Nanobody mutations against bacterial acyl carrier protein

A helix-borne glutamate stood out in this site on bacterial acyl carrier protein, because both CDR2 and CDR3 of the starting nanobody reached it. Around it lay more acidic side chains, mixed with isoleucines and other small nonpolar groups. All structures here were computed, and every verdict on binding is a prediction drawn from a modelled interface, with nothing measured.

Target sequence: MSVDTKVKDILLEILDIKEEDIVPTATFIDDLGATSIDLVEIFTAFENTFNVRIDSQAGGKVKTVQDAIDLVQAALTQKGAAS

Starting nanobody: EVQLVESGGGLVQPGGSLRLSCAASGRTSSIKAMAWFRQAPGQEREFVAGINLKYGVILYADSVRGRFTNSRDNSKNTLYLQMNSLRAEDTAVYYCAARTTSGSLRYIIRGEDDYWGQGTLVTVSS

Structure prediction before any mutation:
């Protein structure tokens, strides 16, 4: 299962949205209606799902779905480099 | 139907520790989120800690962060609340709650849970 697919599944679970709302340019706050609590839950779910650590400063710079996918992919690349 | 039974409450001095347990029974496979709430005399029930069971996400109220630890066993039947560095303001009846309609923490913090336990009293007093 790809990073994109797992990220999408997490967003569908945590937010009240439809699958078609999840496009790369969609913003979490303005387009997807995420609150600050939702974002904490989402990023923690990423950490648990992918077994990575996501710095809160880096997470705070995420605005769109694509930003989130890129952040997770970068974290996975760093995790694989440490093995 | 789901039944929740809390235990582990008691009298403890400030700075002390207690561990609360919430035993779930019945249709426990339908539970998607669980939480602890508390209610002090003359106050509204307030969220303490919650868990989204699917992703294992744990959220704490700011007043207890760093002092309380929420956890559960692998069977999903028992939720624990380890309370350390207890203060007088932690005195309350602690309730276990479960939600079967959504695991999202946005709902559980509102206290819109499907099932509630009877409560267990925690008194922090010198």

Numbering runs sequentially along each chain, without an antibody scheme. The central glutamate is target E41. A script chose the mutations, always in the nanobody, and each step was built on and compared with the running best.

Step 1 was Y55G+G103M+L105W+Y107M. In CDR2, Y55 lay against target I10, E13 and A45, with a backbone hydrogen bond to N48. In CDR3, G103 grazed target E13 and E41, L105 rested on E41 and bonded to it through the backbone, and Y107 hydrogen-bonded to D16. The modelled interface deteriorated sharply, leaving no reliable pose. Lost ring packing and added CDR3 bulk were both plausible causes.

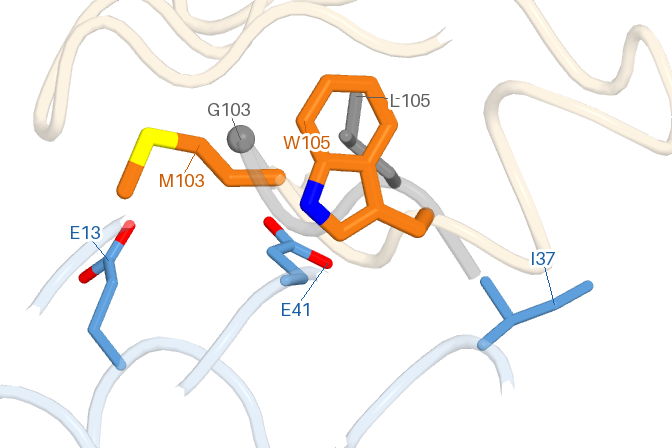
L105W and G103M laid onto the earlier pose, with old side chains gray, new ones orange, and target E13, I37 and E41 blue. These views use one predicted model apiece and draw its polar contacts as dashes; some don't hold up in repeat predictions, and the text doesn't count them.

Step 2, S104F, replaced a CDR3 serine that touched target I14 and hydrogen-bonded to its backbone. A large deterioration followed, and the model could not place the nanobody with confidence. The ring probably needed more room than this spot offered.

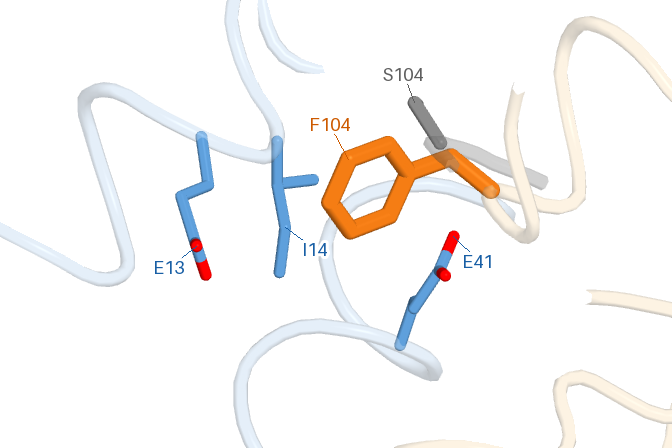
S104F with target E13, I14 and E41.

Step 3 tried L105Y, changing the leucine on target E41. The modelled interface deteriorated greatly and no dependable pose emerged. A longer, rigid side chain may have displaced the backbone that bonded to the glutamate.

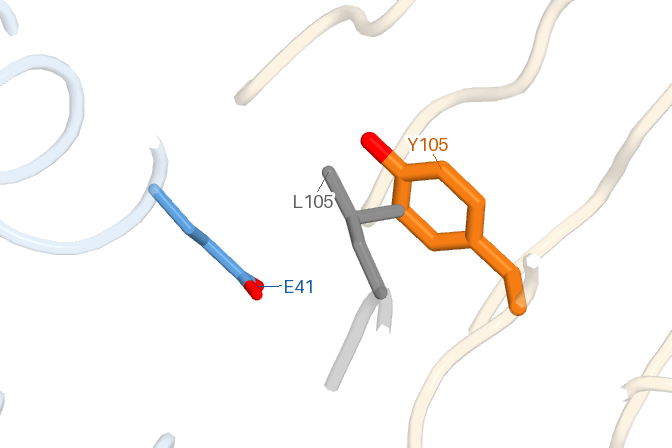
L105Y laid onto the earlier pose, beside target E41.

Step 4, N52Q, lengthened a CDR2 side chain that hydrogen-bonded to target E41. The modelled interface improved, and this became the running best. Q52 only brushed target E13, I14 and E41, so the contacts did not explain the gain, though the original bond was evidently dispensable.

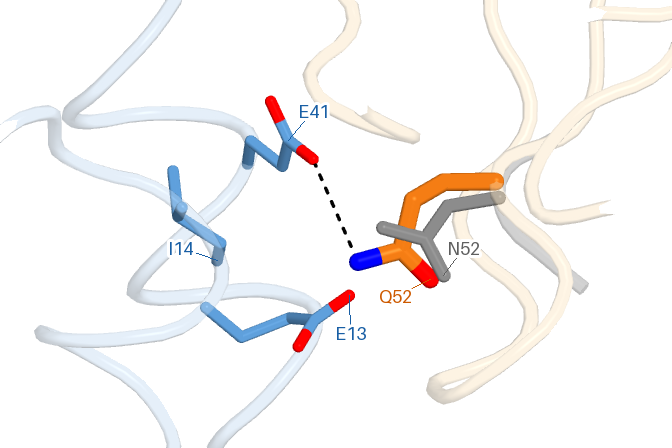
N52Q with target E13, I14 and E41.

In step 5, L105R put a positive charge where leucine had rested on target E41. The modelled interface deteriorated severely, with no trustworthy pose. Despite the favorable charge pairing, the position seemed to need leucine's compact nonpolar shape.

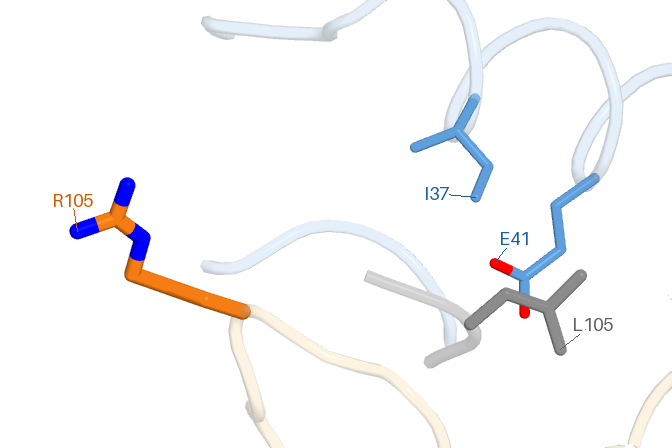
L105R laid onto the earlier pose, near target I37 and E41.

Step 6 was S104D, at the serine bonded to the backbone of target I14. Here the modelled interface deteriorated heavily, and the docking became uncertain. Aspartate cannot donate serine's hydrogen bond, and the acidic surroundings probably repelled it.

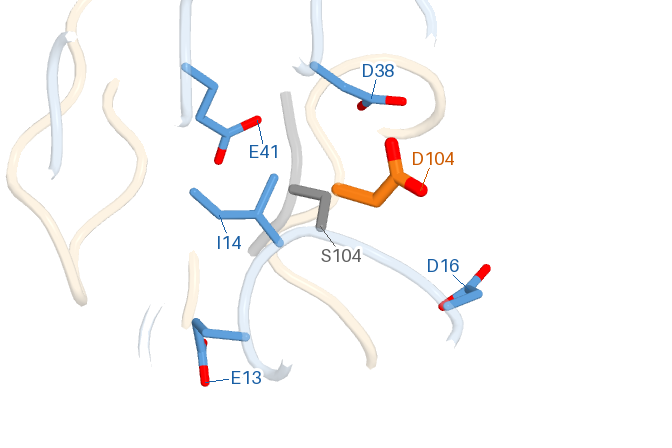
S104D laid onto the earlier pose, among target E13, I14, D16, D38 and E41.

Step 7 combined Y55H+L59V+R106E+Y107H. Y55 covered target I10, E13 and A45, and L59 in CDR2 touched I37. In CDR3, R106 formed a salt bridge with target D38, while Y107 lay on D16 and hydrogen-bonded to it. The modelled interface deteriorated drastically and lacked a credible pose. Turning a salt bridge into a like-charge pair was a likely contributor, although no mutation was isolated.

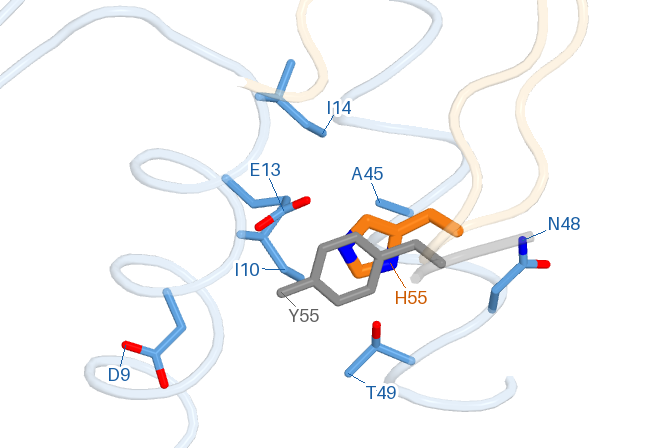
Y55H with target I10, E13, A45 and N48.

Step 8 was K54D+Y55Q+V57T+G103L. In CDR2, K54 leaned on target E13, Y55 on I10, E13 and A45, and V57 on E41, T44 and A45, while G103 skimmed E41. Deterioration was again large, with no reliable placement. Polar replacements for packing residues, or a new acid near target E13, could have been responsible.

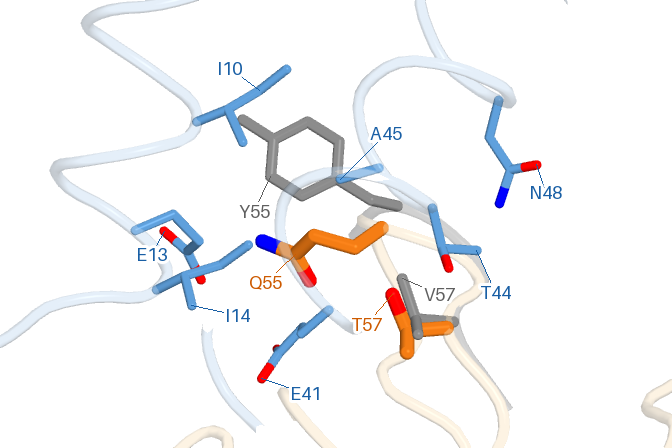
Y55Q and V57T laid onto the earlier pose, with target I10, E13, E41, T44 and A45.

Step 9 applied Q52Y+K54N+S104D+L105Y. Q52 had only glancing contacts, K54 touched target E13, and S104 and L105 held I14 and E41 respectively. The modelled interface deteriorated badly, without a convincing pose. S104D and L105Y had each done this alone, so little could be learned about the CDR2 pair.

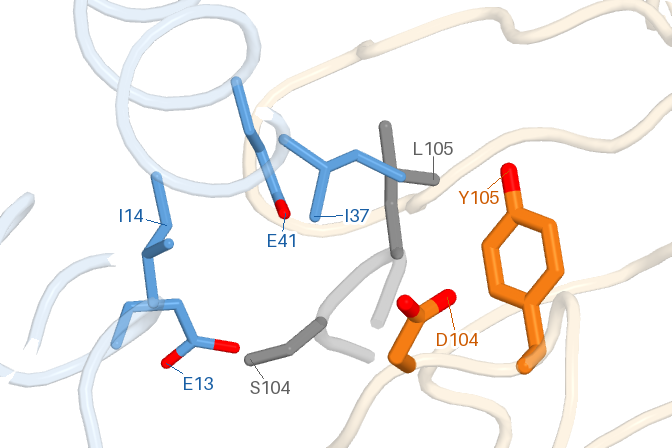
L105Y and S104D laid onto the earlier pose, with target E13, I14, I37 and E41.

Step 10, Y107F, removed the hydroxyl from the tyrosine that hydrogen-bonded to target D16. The modelled interface deteriorated. F107 made no lasting contact, although R106 gained packing on target D38. The hydroxyl had apparently kept the ring at the aspartate.

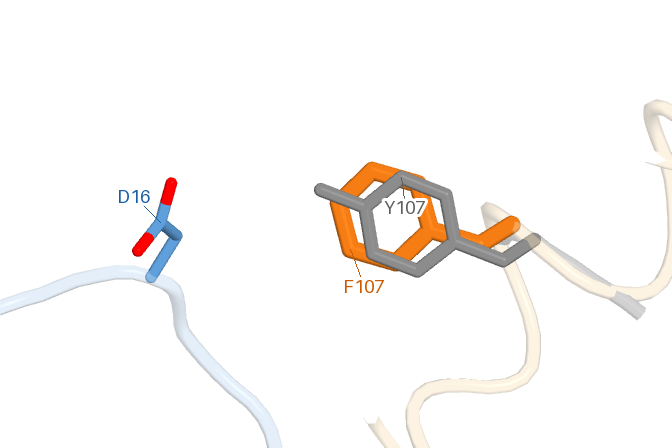
Y107F and target D16.

In step 11, R106I replaced the arginine paired with target D38. This brought a deterioration in the modelled interface. I106 settled against target I37 and S104 picked up a hydrogen bond to D38, but Y107 lost its bond to D16. The new contacts seemingly could not repay the loss of that bond and the salt bridge.

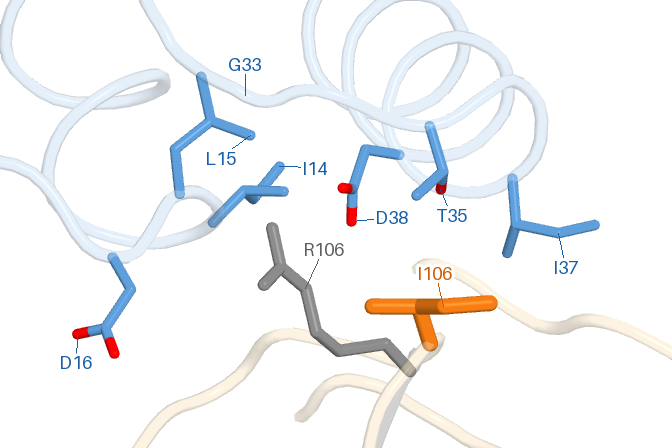
R106I with target D16, T35, I37 and D38.

Step 12, V57I, added one carbon to the valine seated on target E41, T44 and A45. The modelled interface deteriorated steeply, and no confident placement remained. Valine probably already filled the space against the helix.

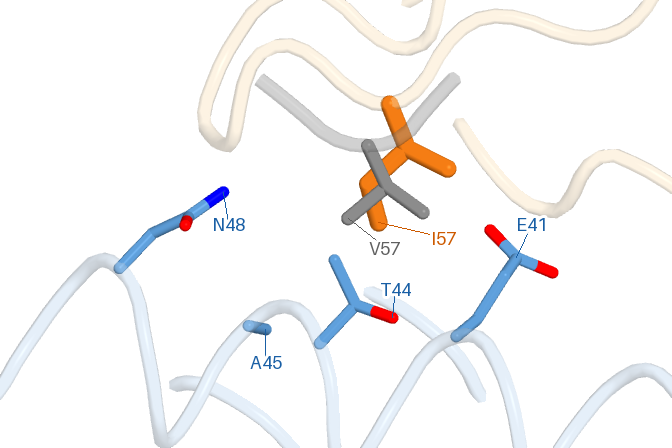
V57I with target E41, T44, A45 and N48.

Step 13 was Y55A+S104I+L105D+I109V. The old residues lay, in order, on the target patch around I10, on I14, on E41 and on I37. A severe deterioration left the pose unresolved. Reduced packing, crowding at nanobody position 104 and an acid facing target E41 could all have contributed.

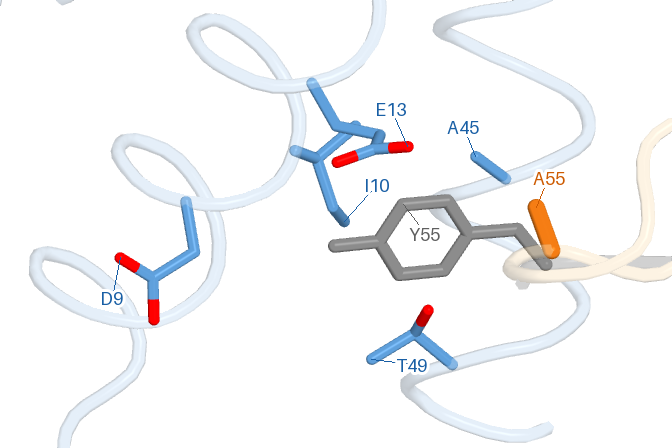
Y55A laid onto the earlier pose, with target I10, E13 and A45.

Step 14, S104G, removed the side chain that touched target I14 and bonded to its backbone. The modelled interface was essentially unchanged, and the running best was kept. G104 barely reached target E13, I14 and E41, but Q52 gained a hydrogen bond to E13 and R106 packed against T35 and D38. Set beside phenylalanine and aspartate, this suggested that being small and uncharged mattered more than the hydroxyl.

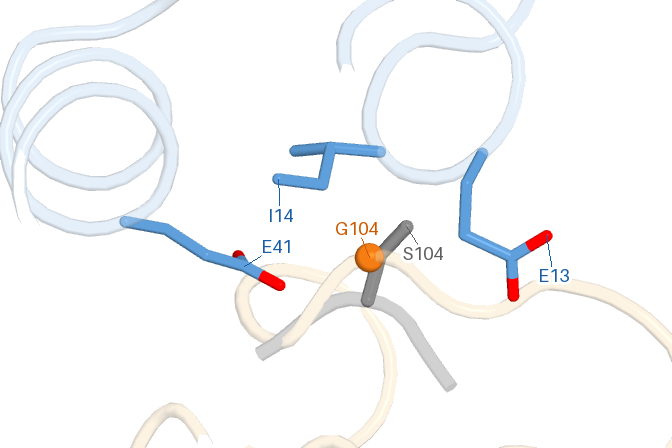
S104G with target E13, I14 and E41.

Step 15, D114L, changed a CDR3 aspartate with no persistent target contact. The modelled interface improved, and the mutation joined N52Q in the running best. L114 made no persistent contact either. Removing a negative charge may have helped against an acidic target, but the contacts offered no explanation.

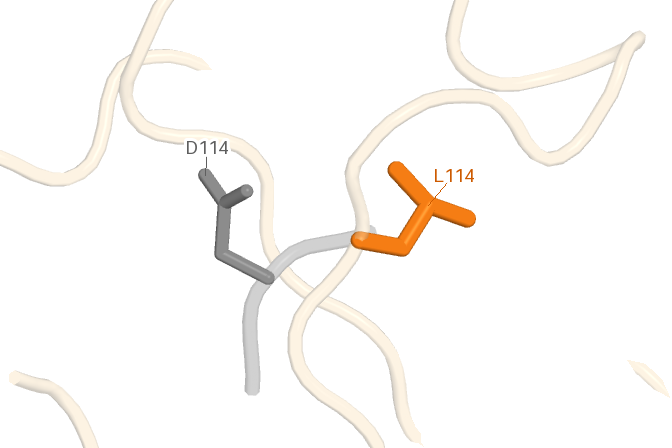
D114L, with no target residue close enough to draw.

Step 16 combined Y55G+G103P+S104K+L105R. Y55 occupied its patch around target I10, G103 grazed E13 and E41, and S104 and L105 gripped I14 and E41. The modelled interface deteriorated greatly and gave no dependable pose. L105R alone had been enough for that, and the extra positive charge brought no rescue.

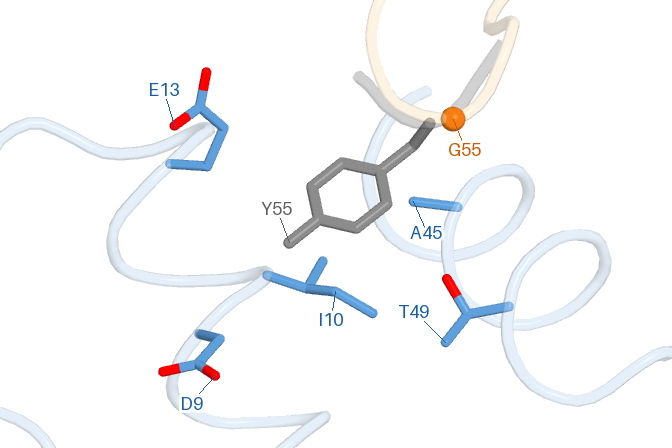
Y55G laid onto the earlier pose, with target I10, E13 and A45.

Step 17, Y55W, enlarged the ring lying on target I10, E13 and A45. The result was a large deterioration of the modelled interface. W55 kept the same packing partners and the backbone bond to target N48, so the contacts did not account for it. The bigger ring may have fitted less comfortably.

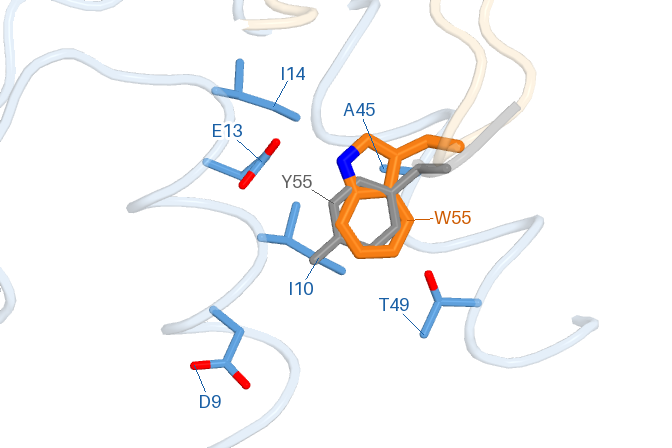
Y55W with target I10, E13, I14 and A45.

Step 18 was A33S+L53V+Y55F+S102R. A33 in CDR1 and L53 in CDR2 had no steady target contact, Y55 lay on target I10, E13 and A45, and S102 in CDR3 just reached E13. The modelled interface improved, making this the running best. S33 and V53 stayed out of contact, while F55 kept the tyrosine's contacts and added target D9. R102 lay along target E13, formed a salt bridge with D16 and hydrogen-bonded to the backbone of L12 and L15.

Nearby, K54 gained a salt bridge with target D9, and G103 and S104 made backbone-to-backbone bonds with E13 and I14. The earlier S104 bond to target I14 was lost, as was I109 packing on I37. Arginine suits a spot lined with a carboxylate and backbone carbonyls, but the gain could not be assigned to any one mutation.

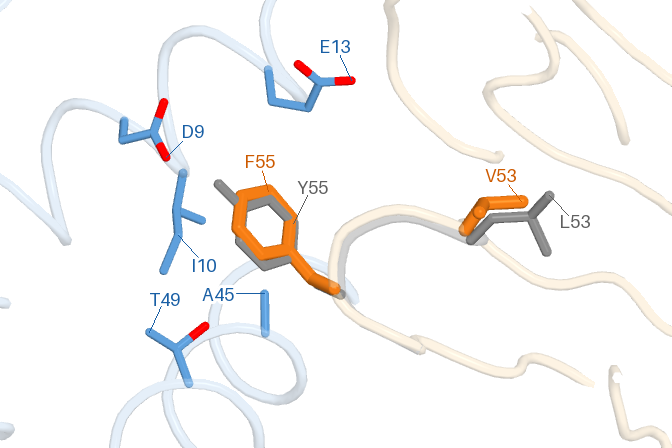
Y55F and L53V with target D9, I10, E13 and A45.

The best design overall carried A33S+N52Q+L53V+Y55F+S102R+D114L. Its modelled interface was greatly improved over the start, though predicted with only moderate confidence.

Final nanobody: EVQLVESGGGLVQPGGSLRLSCAASGRTSSIKSMAWFRQAPGQEREFVAGIQVKFGVILYADSVRGRFTNSRDNSKNTLYLQMNSLRAEDTAVYYCAARTTRGSLRYIIRGEDLYWGQGTLVTVSS

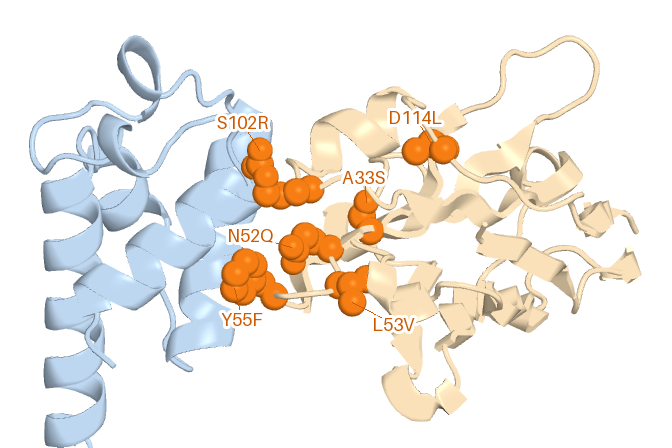
The whole final complex, with the target pale blue, the nanobody pale orange and side chains that differ from the start as orange spheres.

The predictions favored a closely fitted core with positive charges around it. In the nanobody, that meant phenylalanine or tyrosine at 55 over target I10, E13 and A45, valine at 57 against the helix, and leucine at 105 on target E41. Position 104 favored serine or glycine beside target I14. The best model paired K54, R102 and R106 with target D9, D16 and D38 respectively, though only R106 was tested alone. Tyrosine was preferred to phenylalanine at 107, although its bond to target D16 was not among the final contacts. Glutamine at 52 and leucine at 114 were favored for unclear reasons. The predictions argued against extra bulk at 55, 57, 104 or 105, against an acid at 104, and against arginine at 105, even beside a glutamate.